# Tuning a minibinder against a Paracoccus mobilization protein

The target is a plasmid mobilization protein from Paracoccus fontiphilus.

Target sequence: MARAGDGAARSAARQRTRIIRVRVTPAEQDRIVAAASRSGHASVAGYLRDRGLLGPRAHRPSAAVIGELGIIGSLLTTAADLLDQKGEDEAALRCRDGSHRIIGLQHLLMGEA

Starting binder: MTEEEFYKDVLKEDNEELKKKGLEKFTEGMIHTVSGYTGKPYKELKEEVEKAKKNLKSEEELIKYLIKLFKKIKK

In silico complex, binder last:
């Protein structure tokens, strides 16, 4: 399958002169074509380049996911307080660690300042 | 990823109802996070955020406000 990168463009920054060949079964081809279509890419070649160059499709966390993490973290804090009151020190510590890990994830997913 | 990349990505959502619901959940979650860490009651903090929200001119300003609030608890 020889595609994409076959043009002789004047701009070196946009010229694609190399081809990577990958053998696929008919079933694999159908699935890749379908995935490219669902992704909204103009071509299978563009889809494959994006997947290879940028890694897995960037599921940037929705604001809702970060919000749900906050709710879960708050539940863990509440649970830790109750466990402390019952003398369950190790379980309380694990819940507090969980809450702190969730805050860390929220920070990471929202980016560094 | 930078903070700017984050809120710009959030604001790219074309479905206005989905964006609204996502921002509502984000707001709720940020308030819960700050409430749990500081010990301030959720209801009180929510009222503060709603009052501040009246002076905010855009969804972008709301997101920035909430991120600033969240980052203060790290100090």
């Amino acid at each position: 399958m020889a595609r994409a990168g076959d043009g002789a463009a004047r701009s070196a920054a946009r010229q694609r002169t190399r081809i990577i060949r990958v053998r696929v079964t008919p079933a694999e081809q159908d699935r890749i074509v379908a995935a490219a279509s669902r992704s909204g890419h103009a071509s299978v070649a563009g889809y494959l380049r994006d997947r290879g160059l940028l890694g897995p499709r960037a599921h940037r966390p929705s604001a809702a996911v970060i919000g749900e993490l906050g709710i879960i973290g708050s539940l863990l804090t509440t649970a830790a307080d109750l466990l402390d009151q019952k003398g369950e020190d190790e379980a309380a510590l694990r819940c507090r660690d969980g809450s702190h890990r969730i805050i860390g994830l929220q920070h990471l997913l929202m980016g560094e300042a | 990823m930078t903070e700017e990349e984050f809120y710009k990505d959030v604001l790219k959502e074309d479905n206005e109802e989905l964006k609204k619901k996502g921002l509502e959940k984000f707001t709720e979650g940020m308030i819960h996070t700050v409430s749990g860490y500081t010990g301030k009651p959720y209801k009180e903090l929510k009222e503060e955020v709603e009052k501040a929200k009246k002076n905010l001119k855009s969804e972008e300003e709301l997101i920035k406000y909430l991120i600033k609030l969240f980052k203060k608890i790290k100090k």

Every structure and binding effect here is computed rather than measured.

## Helices 2 and 4 and the binder's N-terminus

The first mutant, Lys25Gly, ranks far lower than the starting design. Lys25, on binder helix 2, lies against target Ala64, Gly67 and Glu68 and forms a salt bridge with that glutamate. With glycine there, no reliable complex is predicted. Losing the charge pair and the packing is a likely cause, and glycine may also loosen the helix.

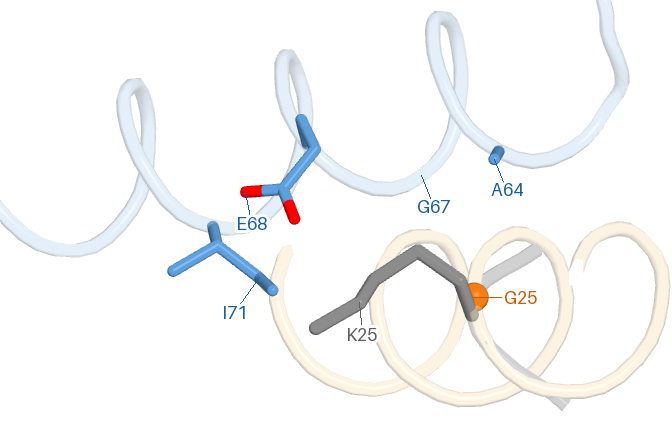
Lys25Gly overlaid on the starting pose, with the old side chain in gray, the new residue in orange, and target Ala64, Gly67, Glu68 and Ile71 in blue. Each close-up shows one of several predicted models, with close polar atoms joined by dashes; the text goes by what most predictions agree on, which may be fewer bonds.

Lys71Arg, on helix 4, comes out ahead in the prediction and becomes the incumbent, the design to beat. The lysine simply rests against target His107. Arginine hydrogen-bonds to His107 and the backbone of target Gly111 and packs against target Ala113, which binder Glu3 now meets too. Its guanidinium group donates hydrogen bonds in several directions, which probably suits the junction between the target's last helix and its tail.

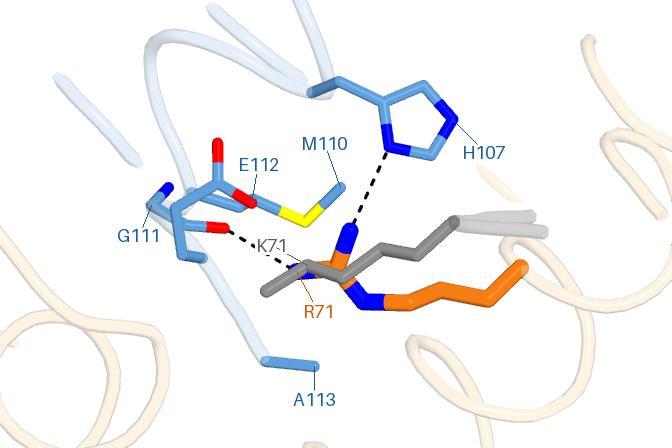
Lys71Arg beside target His107, Met110, Gly111, Glu112 and Ala113.

Met30Trp with Arg71Asn ranks far below the incumbent. Binder Met30 had packed against target Met110, and Arg71 had bonded to target His107 and Gly111; this mutant cannot be placed with confidence. Tryptophan may crowd the interface and asparagine may be too short to replace arginine, but their effects cannot be separated.

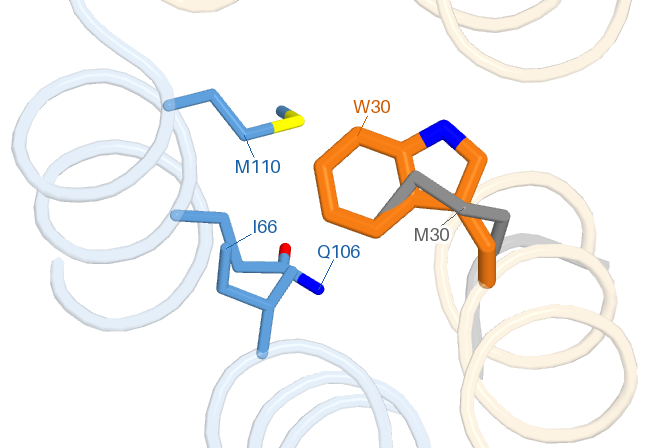
Met30Trp overlaid on the earlier pose, near target Ile66, Gln106 and Met110.

With Met1Ile and Ile67Leu together, the modelled interaction gets much weaker. Binder residue 1 trades a backbone hydrogen bond to target Glu112 for packing against target Arg60 and Met110, while residue 67, on helix 4, stays against Met110. Helix 2 gains some packing, but binder Glu3 loses its backbone bond to Glu112 and binder Arg71 loses its hydrogen bonds. A looser hold on the target's tail may be the cost, whichever substitution causes it.

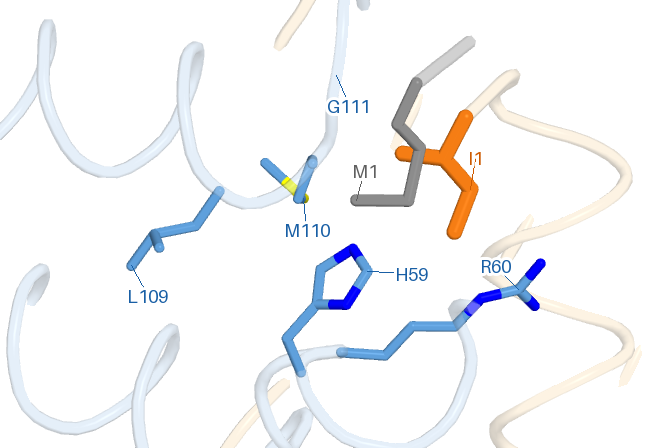
Met1Ile with target His59, Arg60, Leu109, Met110 and Gly111.

Met1Tyr alone ranks about level with the incumbent and is not adopted. Tyrosine keeps the hydrogen bond that methionine made to target Glu112. That bond runs from backbone to backbone, which may explain why such different side chains serve equally well.

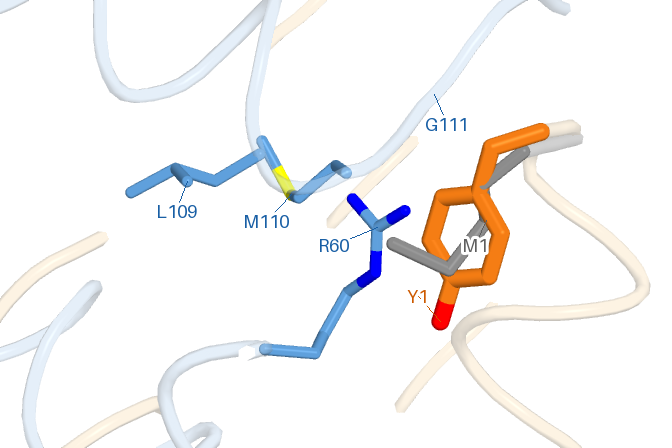
Met1Tyr near target Arg60, Leu109, Met110 and Gly111, with the old binder overlaid on the new pose.

## Around target Met110 and its helix

Phe26Leu, on helix 2, is expected to reduce affinity. The phenylalanine spans target Ala63, Ile66 and Met110, bridging two target helices. Leucine keeps Ala63 and Ile66 but misses Met110, and binder Ile67 loses its contact with that methionine too. Hydrophobic character alone seems insufficient here without the reach of the ring.

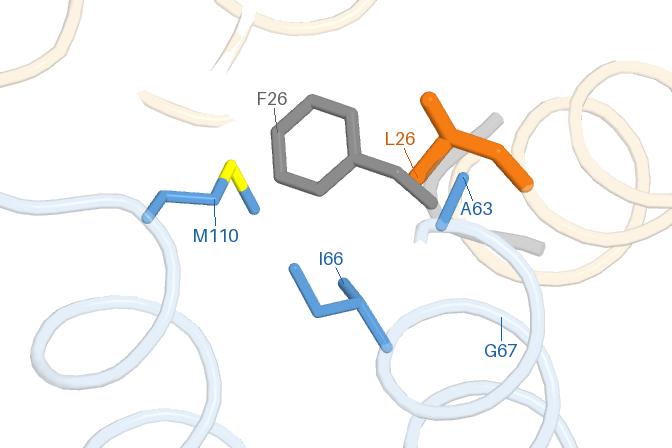
Phe26Leu with target Ala63, Ile66, Gly67 and Met110.

Combining Thr2Val with Phe26Leu also comes out behind in the prediction. Binder Thr2 only grazed the target's tail, whereas valine packs against target Gly111. Leu26 again misses target Met110, binder Met1 and Glu3 lose their backbone bonds to target Glu112, and Glu3 leaves target Ala113. The new valine contact does not rescue the leucine mutant.

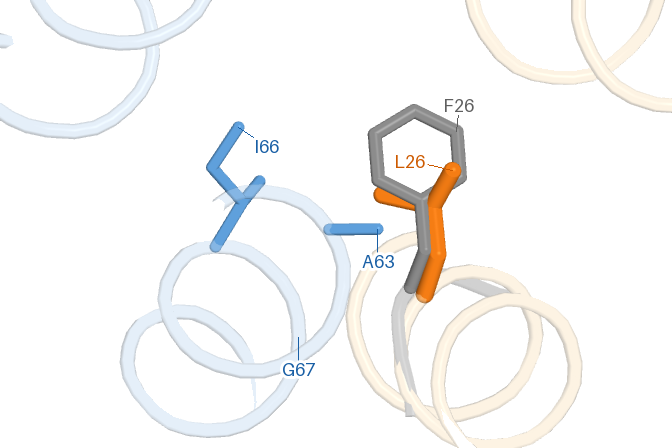
Phe26Leu near target Ala63, Ile66 and Gly67, with the old binder overlaid on the new pose.

The Arg71Tyr mutant ranks lower than the incumbent. Tyrosine lies against target His107 without reproducing arginine's hydrogen bonds or its contact with target Ala113. The binder's N-terminus also loses its backbone bonds to target Glu112, and new packing between binder Ile73 and target Ile103 does not compensate. Arginine may help hold the tail where the N-terminus can pair with it.

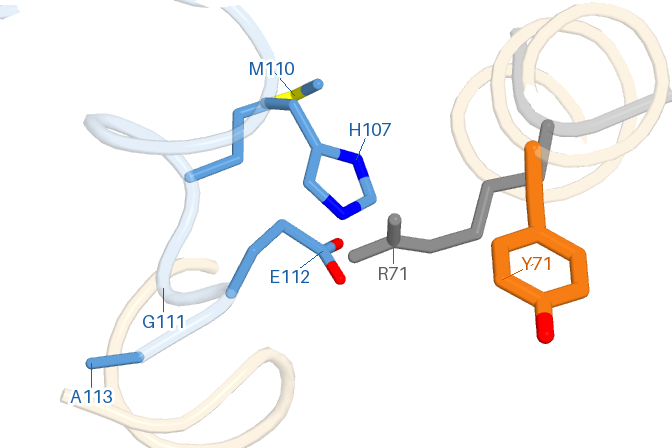
Arg71Tyr beside target His107, Met110, Gly111, Glu112 and Ala113.

Phe26Arg falls far behind in the prediction. Phenylalanine sat among target Ala63, Ile66 and Met110, and no dependable binding mode emerges with arginine. These nonpolar side chains offer a charge nothing in exchange for the water it must shed, a plausible reason why arginine fares worse than leucine.

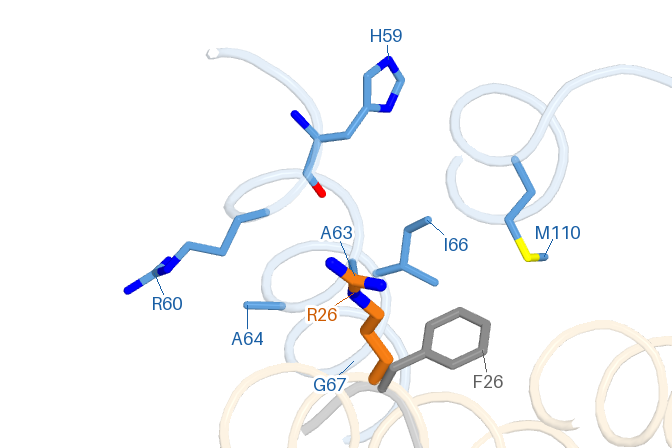
Phe26Arg overlaid on the earlier pose, among target residues including Arg60, Ala63, Ile66 and Met110.

With Met1Tyr and Lys75Leu together, the modelled interaction gets stronger, and both pass into the new incumbent. Tyr1 preserves the backbone bond to target Glu112. At the binder's C-terminus, Lys75 had no lasting contact, but leucine settles against target His100 and Ile103. Since Met1Tyr alone was neutral on the same background, the gain probably comes from leucine extending the nonpolar contact along the target helix.

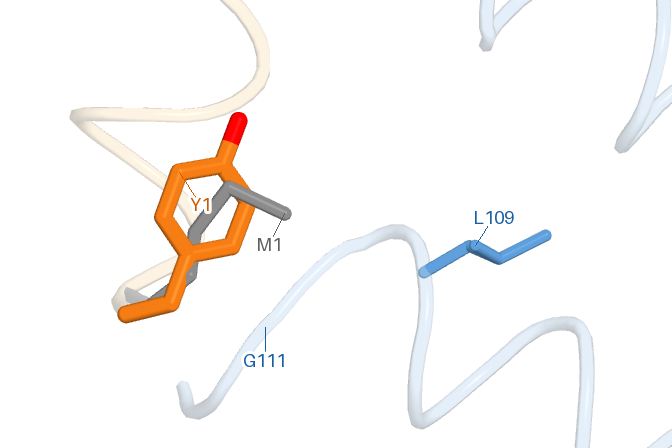
Met1Tyr near target Leu109 and Gly111, with the old binder overlaid on the new pose.

## The central helical face and the target's tail

Gly29Glu, on helix 2, ranks far lower than this incumbent. Gly29 lightly brushes target Gly67, Gly70 and Ile71, and the glutamate mutant has no trustworthy predicted placement. Glycines facing each other let helices approach closely, so there is probably little room for a long, charged side chain. A residue with hardly any contact can still matter.

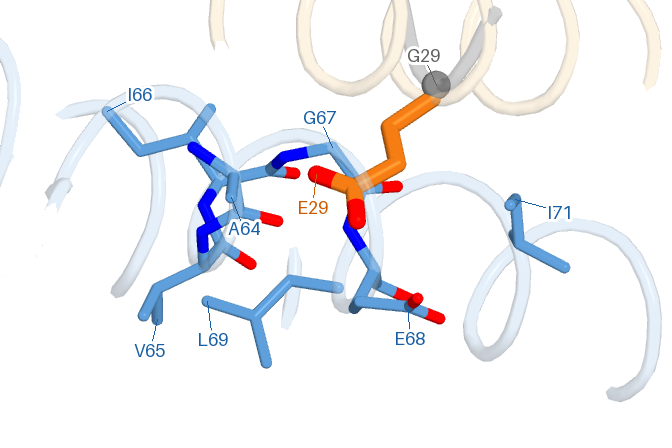
Gly29Glu overlaid on the earlier pose, facing target residues including Ile66, Gly67, Glu68 and Ile71.

Phe6Leu, on helix 1, is expected to reduce affinity sharply. Phe6 packs against target Ile66 and Met110, the patch that binder Phe26 also uses, and with leucine the prediction finds no convincing complex. As at position 26, a smaller aliphatic side chain apparently cannot fill the space of the ring.

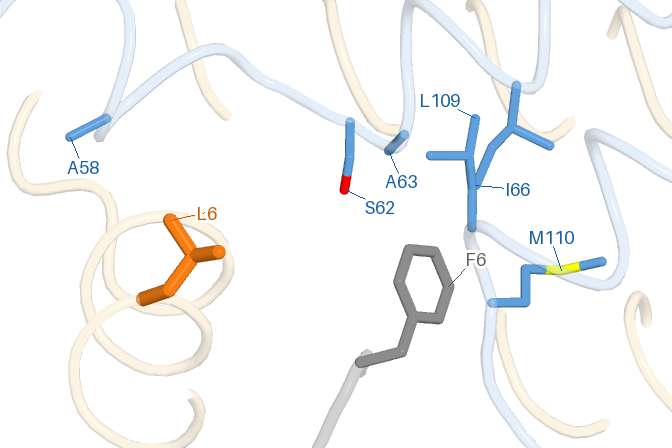
Phe6Leu overlaid on the earlier pose, near target residues including Ala63, Ile66, Leu109 and Met110.

For Arg71Trp, the modelled interaction gets much weaker. Tryptophan retains only packing against target His107, giving up the hydrogen bonds to His107 and Gly111 and the contact with Ala113. Together with the tyrosine mutant, this suggests that bulk cannot replace arginine's hydrogen-bonding geometry. The contacts do not explain why tryptophan costs more than tyrosine.

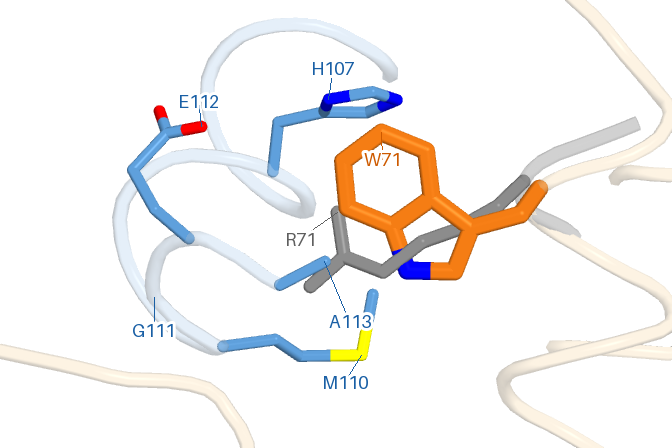
Arg71Trp beside target His107, Met110, Gly111, Glu112 and Ala113.

Glu3Lys with Phe70Ile comes out far behind in the prediction. On helix 4, Ile70 keeps target Gln106, His107 and Met110 but lacks phenylalanine's reach to Ile103. Binder residue 3 moves its hydrogen bond from the backbone of target Glu112 to that of Gly111. Binder Met30 gains target Ile66, while Arg71 loses its bond to target His107. Either the reduced packing or the rearranged tail contacts could be responsible.

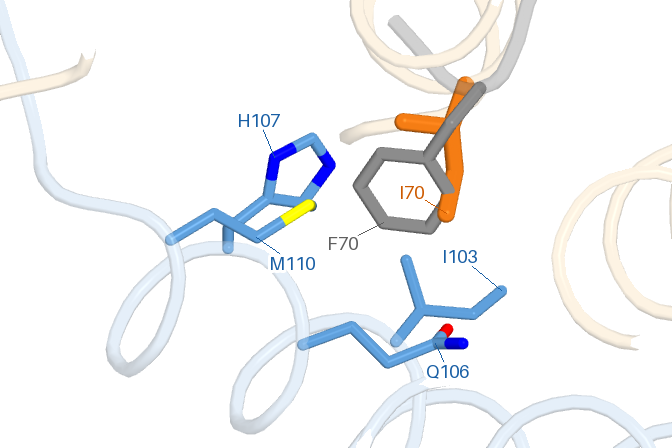
Phe70Ile with target Ile103, Gln106, His107 and Met110.

## Along binder helices 1 and 2

Tyr37Gln, on helix 2, is expected to enhance affinity and is carried forward. Tyrosine packed against target His100 and Ile103. Glutamine keeps Ile103 and adds hydrogen bonds to target Thr77 and Ser99, which sit on different helices. This edge of the site presents hydroxyl groups, and a flexible amide appears to match them better than the aromatic side chain does.

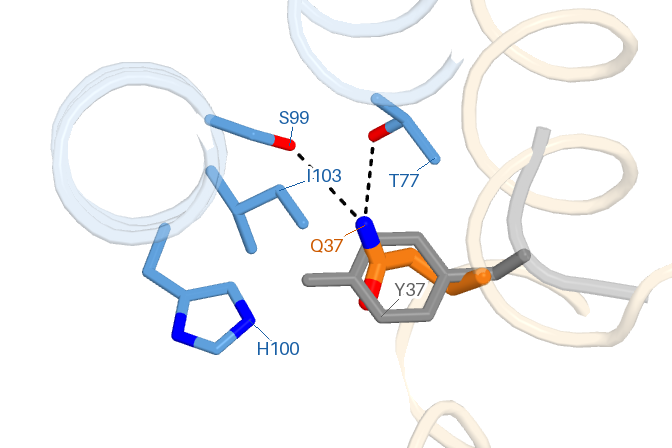
Tyr37Gln with target Thr77, Ser99, His100 and Ile103.

The Glu3Met and Gly36Arg mutant ranks far below the new incumbent. Met3 keeps the backbone bond to target Glu112 and packs against target Met110 and Gly111, but lacks Glu3's backbone bond to Met110. Arg36 leans on target Thr77, which glycine only skimmed, while binder Gln37 loses its bond to Thr77 and Arg71 leaves target Ala113. Arg36 may be displacing the glutamine, though neither substitution is tested alone. Extra packing by binder Lys25 and Met30 does not make up the difference.

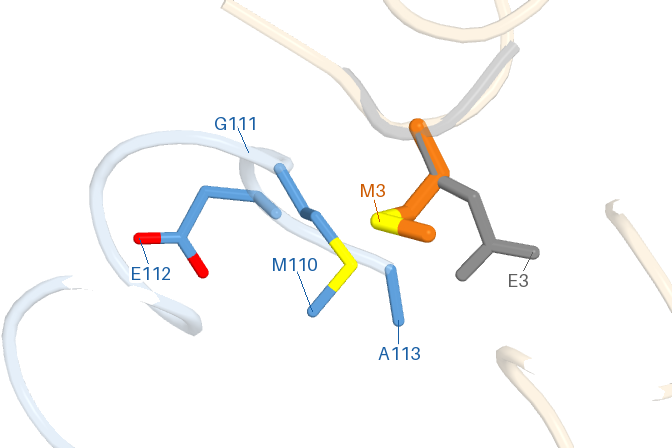
Glu3Met near target Met110, Gly111, Glu112 and Ala113, with the old binder overlaid on the new pose.

Phe6Glu makes the modelled interaction much weaker. The binder shifts on the target, and the packing against target Ile66 and Met110 gives way to a glancing contact with target Arg51. Binder Tyr1 and Glu3 lose their backbone bonds to target Glu112. Arg71 gains a salt bridge to that glutamate but loses its bond to target His107. The nonpolar patch probably cannot accommodate a carboxylate in place of the ring.

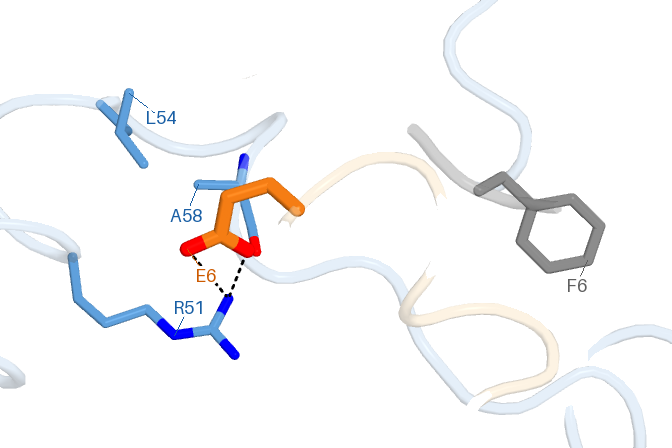
Phe6Glu near target Arg51, Leu54 and Ala58, with the old binder overlaid on the new pose.

Lys12Pro with Gly29Ser lands far behind in the prediction. Binder Lys12 had no persistent target contact, Gly29 sat close to target Gly67, Gly70 and Ile71, and the mutant's binding mode is uncertain. Proline could disrupt helix 1, and even serine might be too large at position 29, but this pair cannot tell those explanations apart.

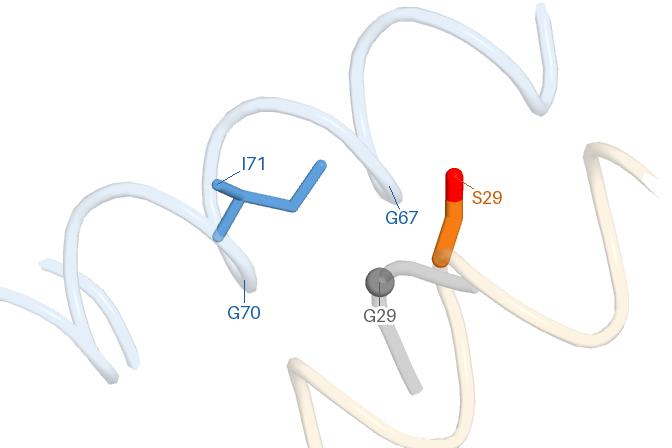
Gly29Ser facing target Gly67, Gly70 and Ile71.

Lys25Tyr with Met30Trp ranks far lower than the incumbent. No reliable complex is predicted. Tyrosine cannot supply lysine's salt bridge to target Glu68, and tryptophan adds bulk where Met30 now only grazes target Ile66 and Gln106. Both are plausible costs, although Met30Trp never appears on its own.

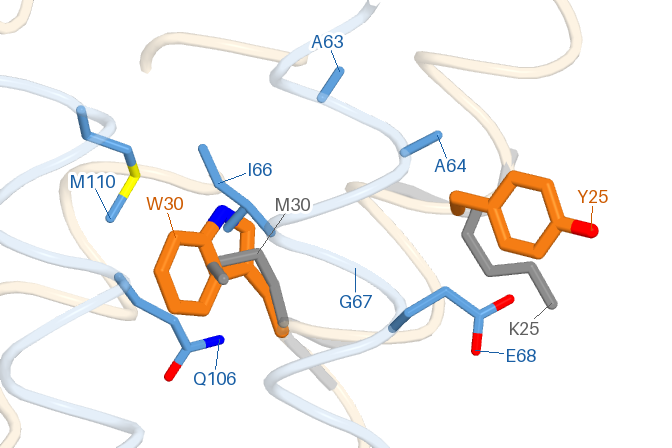
Lys25Tyr and Met30Trp overlaid on the earlier pose, near target residues including Ile66, Glu68, Gln106 and Met110.

## The interface as a whole

The best design carries Met1Tyr, Tyr37Gln, Lys71Arg and Lys75Leu. It ranks far higher than the start, and its interface is predicted with confidence.

Final binder: YTEEEFYKDVLKEDNEELKKKGLEKFTEGMIHTVSGQTGKPYKELKEEVEKAKKNLKSEEELIKYLIKLFRKIKL

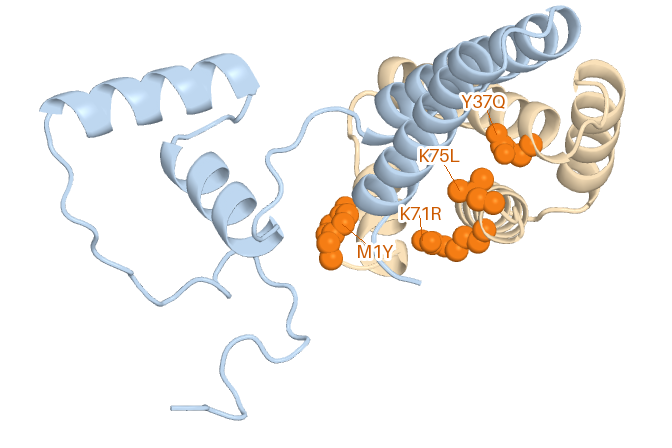
The final complex, with the target in pale blue, the binder in pale orange, and side chains that differ from the start as orange spheres.

The predictions favor an aromatic center around target Met110. Binder Phe6 and Phe26 cover that methionine and target Ile66, while binder Phe70 extends along the target helix to Ile103, with Ile67 alongside. Leucine and the charged residues tried fall short at positions 6 and 26. The case for Phe70 and Ile67 is less direct, since each changes only in a double mutant.

Around that center, the predictions favor polar side chains with specific partners: binder Lys25 for target Glu68, Gln37 for target Thr77 and Ser99, and Arg71 for target His107 and the Gly111 backbone. A nonpolar Leu75 covers target His100 and Ile103. At the N-terminus, backbone pairing with target Glu112 appears useful, and either methionine or tyrosine at position 1 supports it.

The predictions argue against shrinking or charging the central phenylalanines, removing Lys25, or putting an aromatic residue at position 71. Position 29 is best left as glycine, facing the target's own glycines. Tryptophan at 30, arginine at 36 and proline in helix 1 also merit caution, though each is seen only alongside another substitution.